A binder for this site had to accommodate an aromatic ring, charges of both signs and a loop of small residues offering mostly hydrogen bonds, all on a largely helical surface. The target was a sigma factor-like helix-turn-helix DNA-binding protein from Haloarculaceae, and the binder was an antibody Fv. All structures, and every verdict on whether binding rose, fell or held, were computed rather than measured.

The target sequence: MSDIDIDAVLDRAGFDPEESVLTRRQAAVLALRERDLTQSTIADRFGTSRANVASIEASARENVRKARETVAVADAL

The starting Fv: VH: EVKLDETGGGLVQPGRPMKLSCVASGFTFEKLAMNWVRQSPEKGLEWVAQIQQSTFDAETYYSDSVKGRFTISRDDSKSSVYLQMNNLRAEDMGIYYCTSRVGSITYWGQGTLVTVSA VL: DVVMTQTPLSLPVSLGDQASISCRSSQSLLDDDGENSLHWYLQKPGQSPKLLIYKASNRFSGVPDRFSGSGSGTDFTLKISRVEAEDLGVYFCSQDFYDPPTFGGGTKLEIK

Here is the predicted structure of the unmutated complex.
């Protein structure tokens, strides 16, 4: 398992919790999923349950879906 | 070596407060959630509260039996987690353990006894 | 909450006997890595619970090989091939797949 520095990943992406629909926790989970970590492995990394990671990911992906729809609508107006 | 060391238990009258402390070592404390679990003869082992890592806003969760009366907190500079217990009841009596899941393994302290008696 | 049901509640044995303890969960504990978030502990009088088996079948460091765990999904078993005096105490199963983590009611292993 590579030693992923989540803080560096989020900083490089320009993540700002004040400007994002994602919480930092949600962004961290998505970043790790993009790097092919399973929900169980992410749960171990954070010391939390696999079910909690699944819930966080679902919420994060729903927020991304809504944000993409919002931009698409705004651009078409 | 992971070590967890609870302190602060003792005898308390119903309706009074008590604060428990737990000092951790042997892992990257600030990157992991921390928990309190209690044990009584009547109810066995019960999870009480959890606090998330500080970079996830130290978000807190409580069992329904303690919600509104107990507060979990952490101080990463001291590698410590706390449980503030207000308005203690007889059903809160038991041994309180600090726990942390490090990878696949949950580690337990020795426990601290809380006795609630008039 | 996930209900963890242990049987038997009390298990009287003679030293040298085989012992078998069952734990059933109300929900599947099988995760997306093919492992089960089910753990076994032994608690001796005056001590905290001590880990024996993690993720259903993995012996924790220093645990004798007479202890073995098996099962998947909702049904799990802890076996002790030849009970020794130091094995006496209360055995708990636990799950940490779902929040909150929950525990079985315990099985007291005691001498006949």
């Amino acid at each position: 398992m590579s030693d992923i520095d989540i803080d560096a990943v989020l900083d490089r992406a320009g993540f700002d919790p004040e400007e994002s629909v994602l919480t930092r926790r949600q962004a961290a989970v998505l970043a790790l999923r993009e790097r092919d970590l399973t929900q169980s492995t992410i749960a171990d990394r954070f010391g939390t349950s696999r079910a909690n990671v699944a819930s966080i990911e679902a919420s994060a992906r729903e927020n991304v879906r809504k944000a993409r729809e919002t931009v698409a609508v705004a651009d078409a107006l | 070596e992971v070590k967890l060391d609870e302190t602060g238990g003792g005898l308390v009258q119903p309706g009074r407060p008590m604060k428990l402390s737990c000092v951790a070592s042997g892992f990257t404390f600030e990157k992991l959630a921390m928990n309190w679990v209690r044990q009584s003869p009547e109810k066995g082992l019960e999870w009480v509260a959890q606090i998330q890592q500080s970079t996830f806003d130290a978000e807190t969760y409580y069992s329904d039996s303690v919600k509104g009366r107990f507060t979990i907190s952490r101080d990463d500079s001291k590698s410590s987690v706390y449980l503030q217990m207000n308005n203690l009841r007889a059903e809160d009596m038991g041994i309180y353990y600090c726990t942390s899941r490090v990878g696949s393994i949950t580690y337990w302290g020795q426990g601290t006894l809380v006795t609630v008696s008039a | 909450d996930v209900v963890m049901t242990q049987t038997p509640l009390s298990l009287p044995v003679s030293l040298g006997d085989q012992a078998s303890i069952s734990c059933r969960s109300s929900q599947s504990l099988l995760d997306d890595d093919g492992e089960n978030s089910l753990h076994w502990y032994l608690q001796k009088p005056g001590q905290s619970p001590k880990l024996l088996i993690y993720k259903a079948s993995n012996r924790f460091s220093g645990v004798p090989d007479r202890f073995s765990g098996s099962g998947s999904g909702t049904d799990f078993t802890l076996k002790i091939s030849r009970v020794e005096a130091e094995d006496l105490g209360v055995y708990f199963c636990s799950q940490d797949f779902y929040d909150p983590p929950t525990f079985g009611g315990g099985t007291k292993l005691e001498i006949k």

Numbering is sequential along each chain, and binder residues are marked VH or VL. In the starting model, VH Leu32, Ala33 and Phe56 gathered around target Phe46. VH Glu59 paired with target Arg25, and VH Arg101 with target Asp44. The acidic CDR-L1 met target Thr38 to Ser40, while CDR-L3 lay along target Ser49 to Ala51. Each trial was built on, and compared with, the best design so far, called the reference.

The first trial changed VH Arg101 to Leu, in CDR-H3, and was predicted to destabilize the complex. Arginine had formed a salt bridge with target Asp44 and a hydrogen bond to the backbone of target Thr48. Leucine rested against target Asp44 and Gly47 but could supply neither polar interaction, which probably explained the cost. VH Leu32 and Ala33 also lost their hold on target Phe46. The starting design remained the reference.

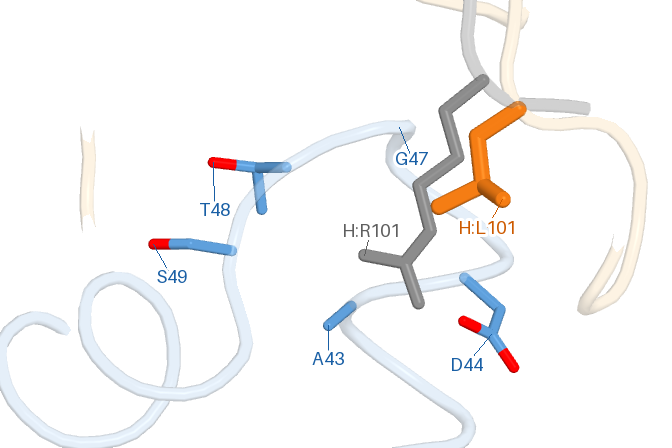
VH Arg101 to Leu, with the old side chain in gray, the new one in orange, and target residues including Asp44, Gly47 and Thr48 in blue. Here and below, any dashes link polar atoms that lie close in one sampled model; the text goes by what most predictions agree on, which may be fewer bonds.

Shortening VH Gln53 to Asn, in CDR-H2, was predicted to be beneficial. Both amides only grazed target Phe46, so the gain seemed to come from their neighbors. VH Gln52 acquired a hydrogen bond to target Thr48, and VH Thr55 bonded to target Asp7 and, backbone to backbone, to target Arg25. These apparently outweighed the lost contact of VH Phe56 with target Ala28 and the lost bond from VH Tyr61 to target Arg25. This design became the reference.

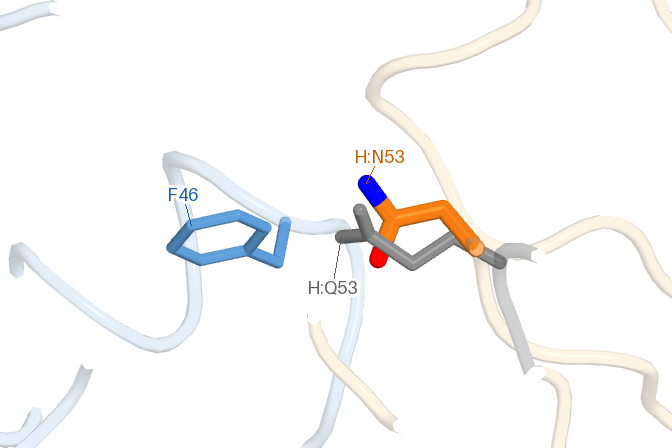
VH Gln53 to Asn beside target Phe46.

In the same loop, VH Phe56 to Leu was predicted to stabilize the complex. The ring had touched target Arg25, Phe46, Thr48 and Ile56, whereas leucine kept only Arg25 and Phe46. However, VH Gln52 and Tyr61 now hydrogen-bonded to target Asn52, and VH Thr55 settled against target Asp7. The smaller side chain may have let these polar neighbors fit better, although the losses included a salt bridge from VH Asp57 to target Arg25. Leucine was carried forward.

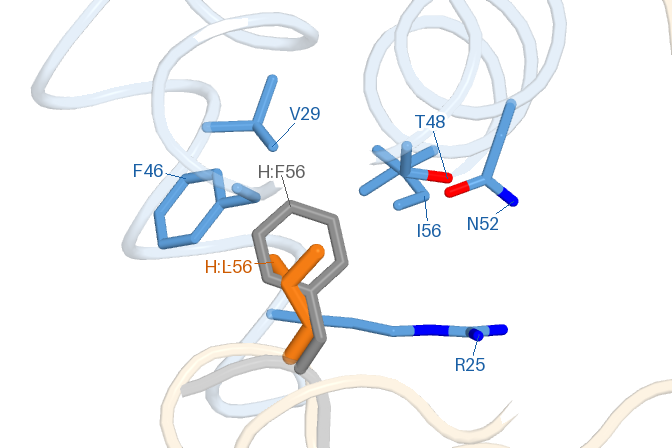
VH Phe56 to Leu among target Arg25, Phe46, Thr48, Asn52 and Ile56.

A charge reversal, VH Arg101 to Asp, was predicted to be strongly deleterious. In the reference, arginine paired with target Asp44 and bonded to the backbone of target Ala43 and Thr48. The variant could not be placed reliably on the target, so its contacts were unknown. Repulsion between the new carboxylate and target Asp44 was a plausible cause, and arginine stayed.

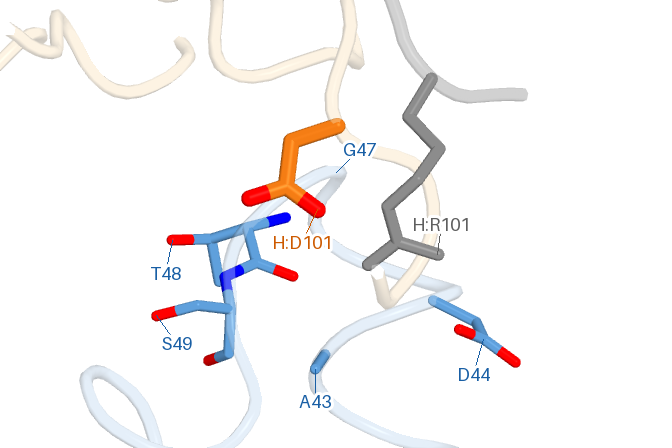
VH Arg101 to Asp near target Ala43, Asp44 and Thr48.

In CDR-L3, VL Asp99 to Tyr was predicted to destabilize the complex severely. Aspartate had hydrogen-bonded to target Ser49, while tyrosine merely brushed target Ala51. A compact acceptor evidently suited the serine better than a bulky ring. The salt bridge from VH Asp57 to target Arg25 returned without rescuing the design, and the substitution was dropped.

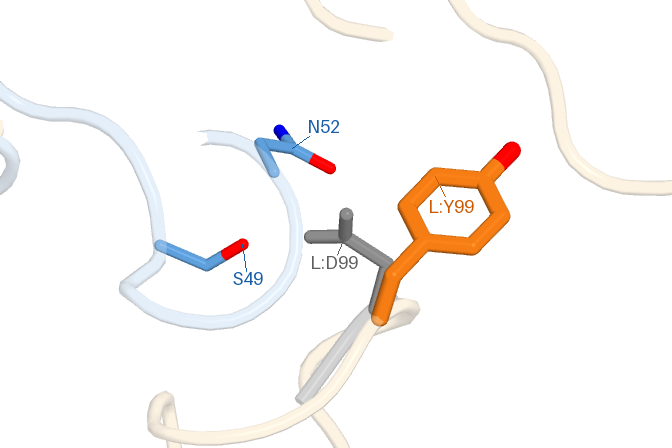
VL Asp99 to Tyr with target Ser49 and Asn52.

The next trial, VH Ala33 to Val in CDR-H1, was predicted to be highly deleterious. Alanine had made a main-chain hydrogen bond with target Phe46, which gave way to a contact between valine and target Gly47. VH Leu32 and Asn53 also came off target Phe46, and VH Tyr61 lost its bond to target Asn52. The branched side chain probably held the backbones apart, so that a small addition disturbed the whole patch. Alanine was retained.

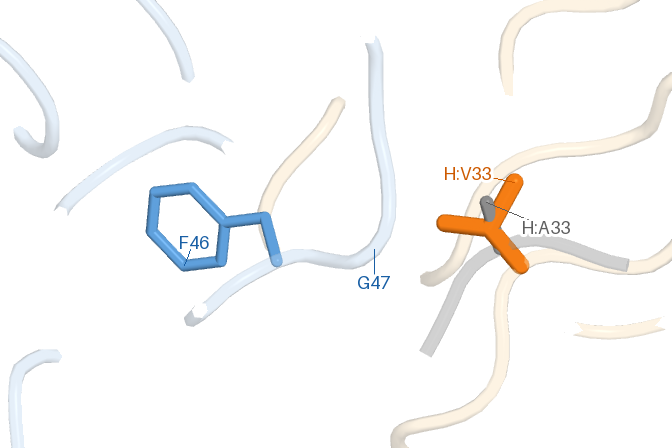
VH Ala33 to Val next to target Phe46 and Gly47.

Changing VL Asp99 to Phe was predicted to destabilize the complex markedly. The hydrogen bond to target Ser49 disappeared, leaving the ring in glancing contact with target Ser49 and Ala51. VH Gln52 and Tyr61 also let go of target Asn52. As with tyrosine, a polar interaction seemed to have been traded for very little packing, and the reference stood.

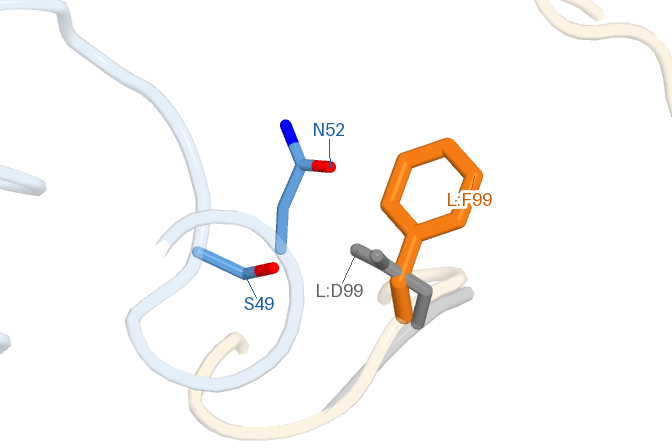
VL Asp99 to Phe with target Ser49 and Asn52.

VH Arg101 to Lys was predicted to be neutral. Lysine preserved the salt bridge with target Asp44 and the bond to the backbone of target Thr48. It lacked arginine's bond to target Ala43, but it touched target Gly47, and VH Ser104 gained a hydrogen bond to target Asp44. Set beside leucine and aspartate, this suggested that a long, positively charged donor mattered more than the guanidinium group itself. The reference kept arginine.

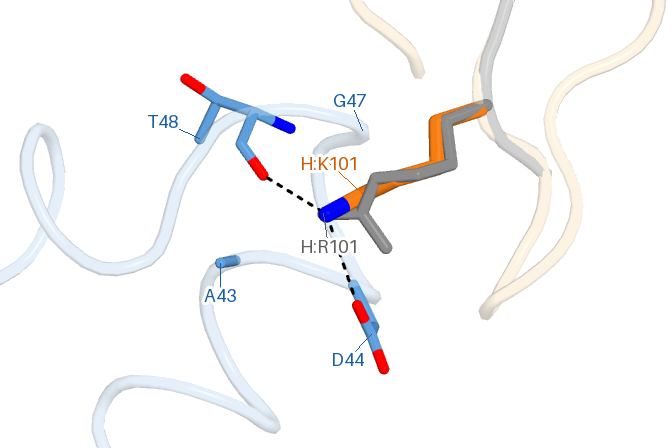
VH Arg101 to Lys facing target Ala43, Asp44, Gly47 and Thr48.

For VL Asp33 to Glu, in CDR-L1, the predicted effect was neutral. Either carboxylate hydrogen-bonded to target Thr38 and Thr41, and glutamate added a contact with target Ser40. There appeared to be room for the extra methylene but little to gain from it, and it was not adopted.

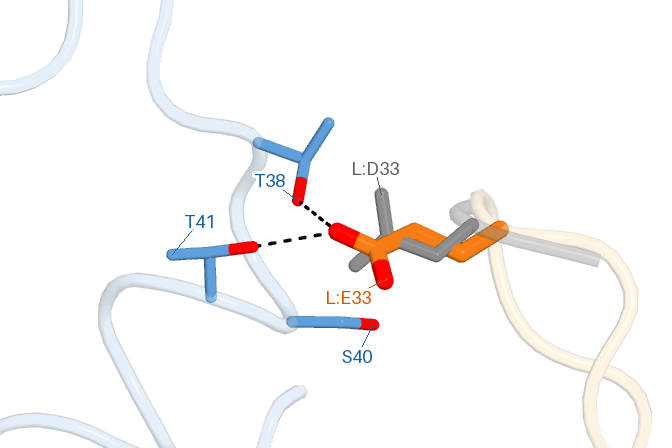
VL Asp33 to Glu alongside target Thr38, Ser40 and Thr41.

VH Glu59 to Asp, in CDR-H2, was predicted to be strongly deleterious. Glutamate had both lain against target Arg25 and formed a salt bridge with it, and aspartate kept only the bridge. VH Gln52 lost its bond to target Asn52, while VH Asp57 gained a bridge to target Arg25. Since charge pairing survived, glutamate's reach and packing were probably what counted, though these changes looked modest for so large a penalty. Glutamate stayed.

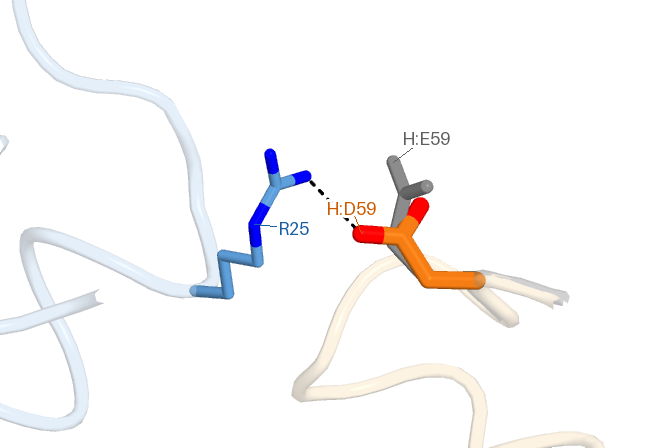
VH Glu59 to Asp opposite target Arg25.

Changing VL Phe97 to Met, in CDR-L3, was predicted to stabilize the complex. Both residues leaned on target Arg50 and made a main-chain hydrogen bond with target Ala51, and elsewhere VL Lys55 lost its salt bridge to target Asp44. The contacts therefore did not explain the gain, although flexible methionine may have fitted the arginine more comfortably. This variant became the reference.

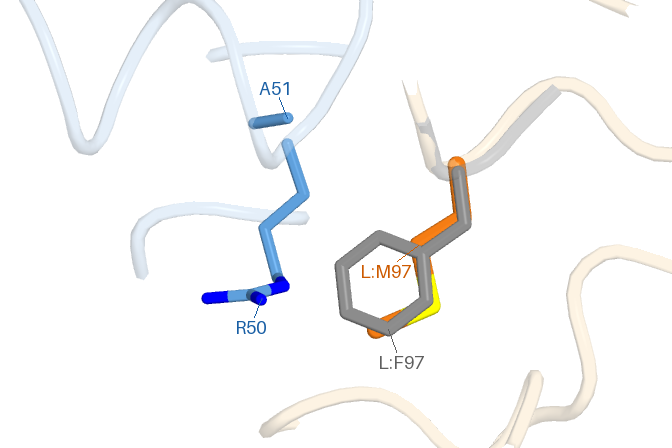
VL Phe97 to Met against target Arg50 and Ala51.

An exchange of isomers, VH Leu56 to Ile, was predicted to destabilize the complex greatly. Isoleucine, like leucine, contacted target Arg25 and Phe46. Its neighbors fared differently, with VH Thr55 losing its hold on target Asp7 and VH Asp57 its packing against target Arg25. Branching closer to the backbone may have shifted CDR-H2, a cost that contacts regained at target Asp44 and Gly47 did not offset. Leucine was kept.

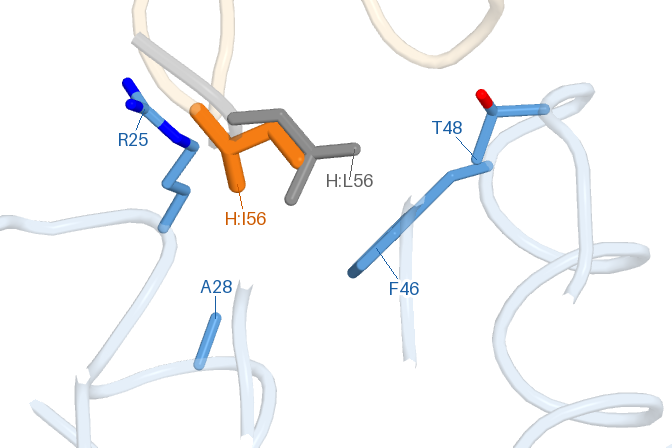
VH Leu56 to Ile amid target Arg25, Ala28, Phe46 and Thr48.

VL Asp99 to Trp was predicted to be severely deleterious. Unlike the other rings tried here, tryptophan made real contact, lying on target Thr48 and Ser49, and a backbone hydrogen bond to Ser49 replaced aspartate's bond. The contacts alone did not account for the penalty, but all the aromatic variants pointed to a preference for aspartate's small size, its charge or both. The reference was unchanged.

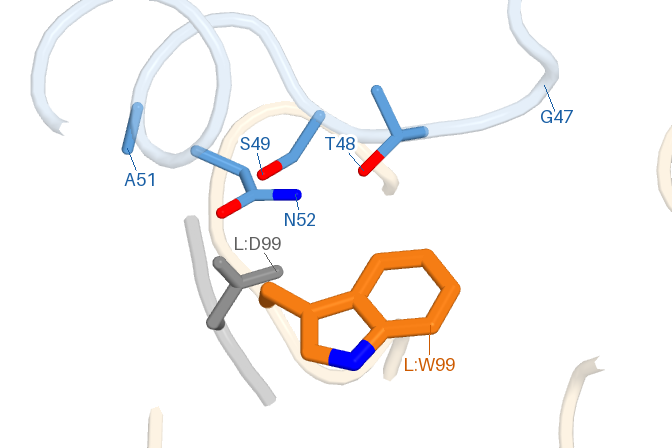
VL Asp99 to Trp by target Thr48, Ser49 and Ala51.

With VH Arg101 to Asn, the complex was predicted to be greatly destabilized. Asparagine touched only target Gly47, giving up the salt bridge to target Asp44 and the bonds to the target backbone. Polarity without length or positive charge was apparently insufficient, and arginine remained.

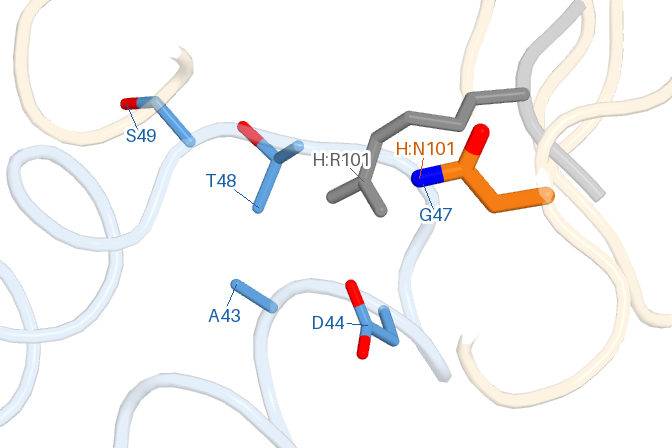
VH Arg101 to Asn near target Asp44, Gly47 and Thr48.

In CDR-H1, VH Leu32 to Ile was predicted to be neutral. Leucine had rested on target Phe46, whereas isoleucine only skimmed target Arg45, Phe46 and Gly47. The salt bridge from VL Lys55 to target Asp44 reappeared and may have compensated for the looser fit. The substitution was not carried forward.

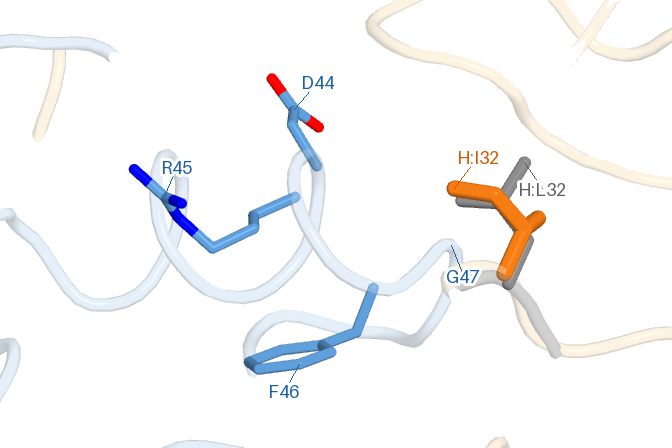
VH Leu32 to Ile beside target Arg45, Phe46 and Gly47.

The best design overall combined VH Gln53 to Asn, VH Phe56 to Leu and VL Phe97 to Met. It was predicted to form a far more stable complex than the starting Fv, and its interface was modelled with confidence.

Its sequence: VH: EVKLDETGGGLVQPGRPMKLSCVASGFTFEKLAMNWVRQSPEKGLEWVAQIQNSTLDAETYYSDSVKGRFTISRDDSKSSVYLQMNNLRAEDMGIYYCTSRVGSITYWGQGTLVTVSA VL: DVVMTQTPLSLPVSLGDQASISCRSSQSLLDDDGENSLHWYLQKPGQSPKLLIYKASNRFSGVPDRFSGSGSGTDFTLKISRVEAEDLGVYFCSQDMYDPPTFGGGTKLEIK

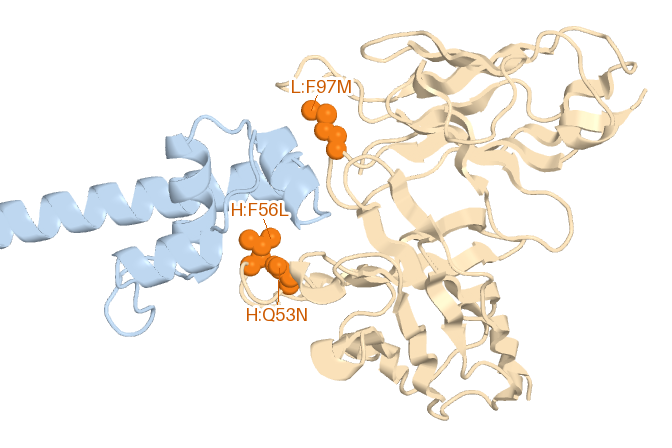
The whole final complex, with the target in pale blue, the binder in pale orange, and VH Asn53, VH Leu56 and VL Met97 as orange spheres.

The predictions favored a binder that surrounded target Phe46 with modest side chains: alanine at VH 33 for a close backbone approach, leucine or isoleucine at VH 32, asparagine at VH 53 and leucine at VH 56. They favored charged partners with enough reach, namely arginine or lysine at VH 101 for target Asp44 and glutamate at VH 59 for target Arg25. On the light chain, they favored methionine at VL 97 against target Arg50 and aspartate at VL 99 for target Ser49, with either acid serving at VL 33. The changes to avoid, by the same predictions, were beta branching at VH 33 or 56, a shorter acid at VH 59, loss of the positive charge at VH 101 and an aromatic ring at VL 99.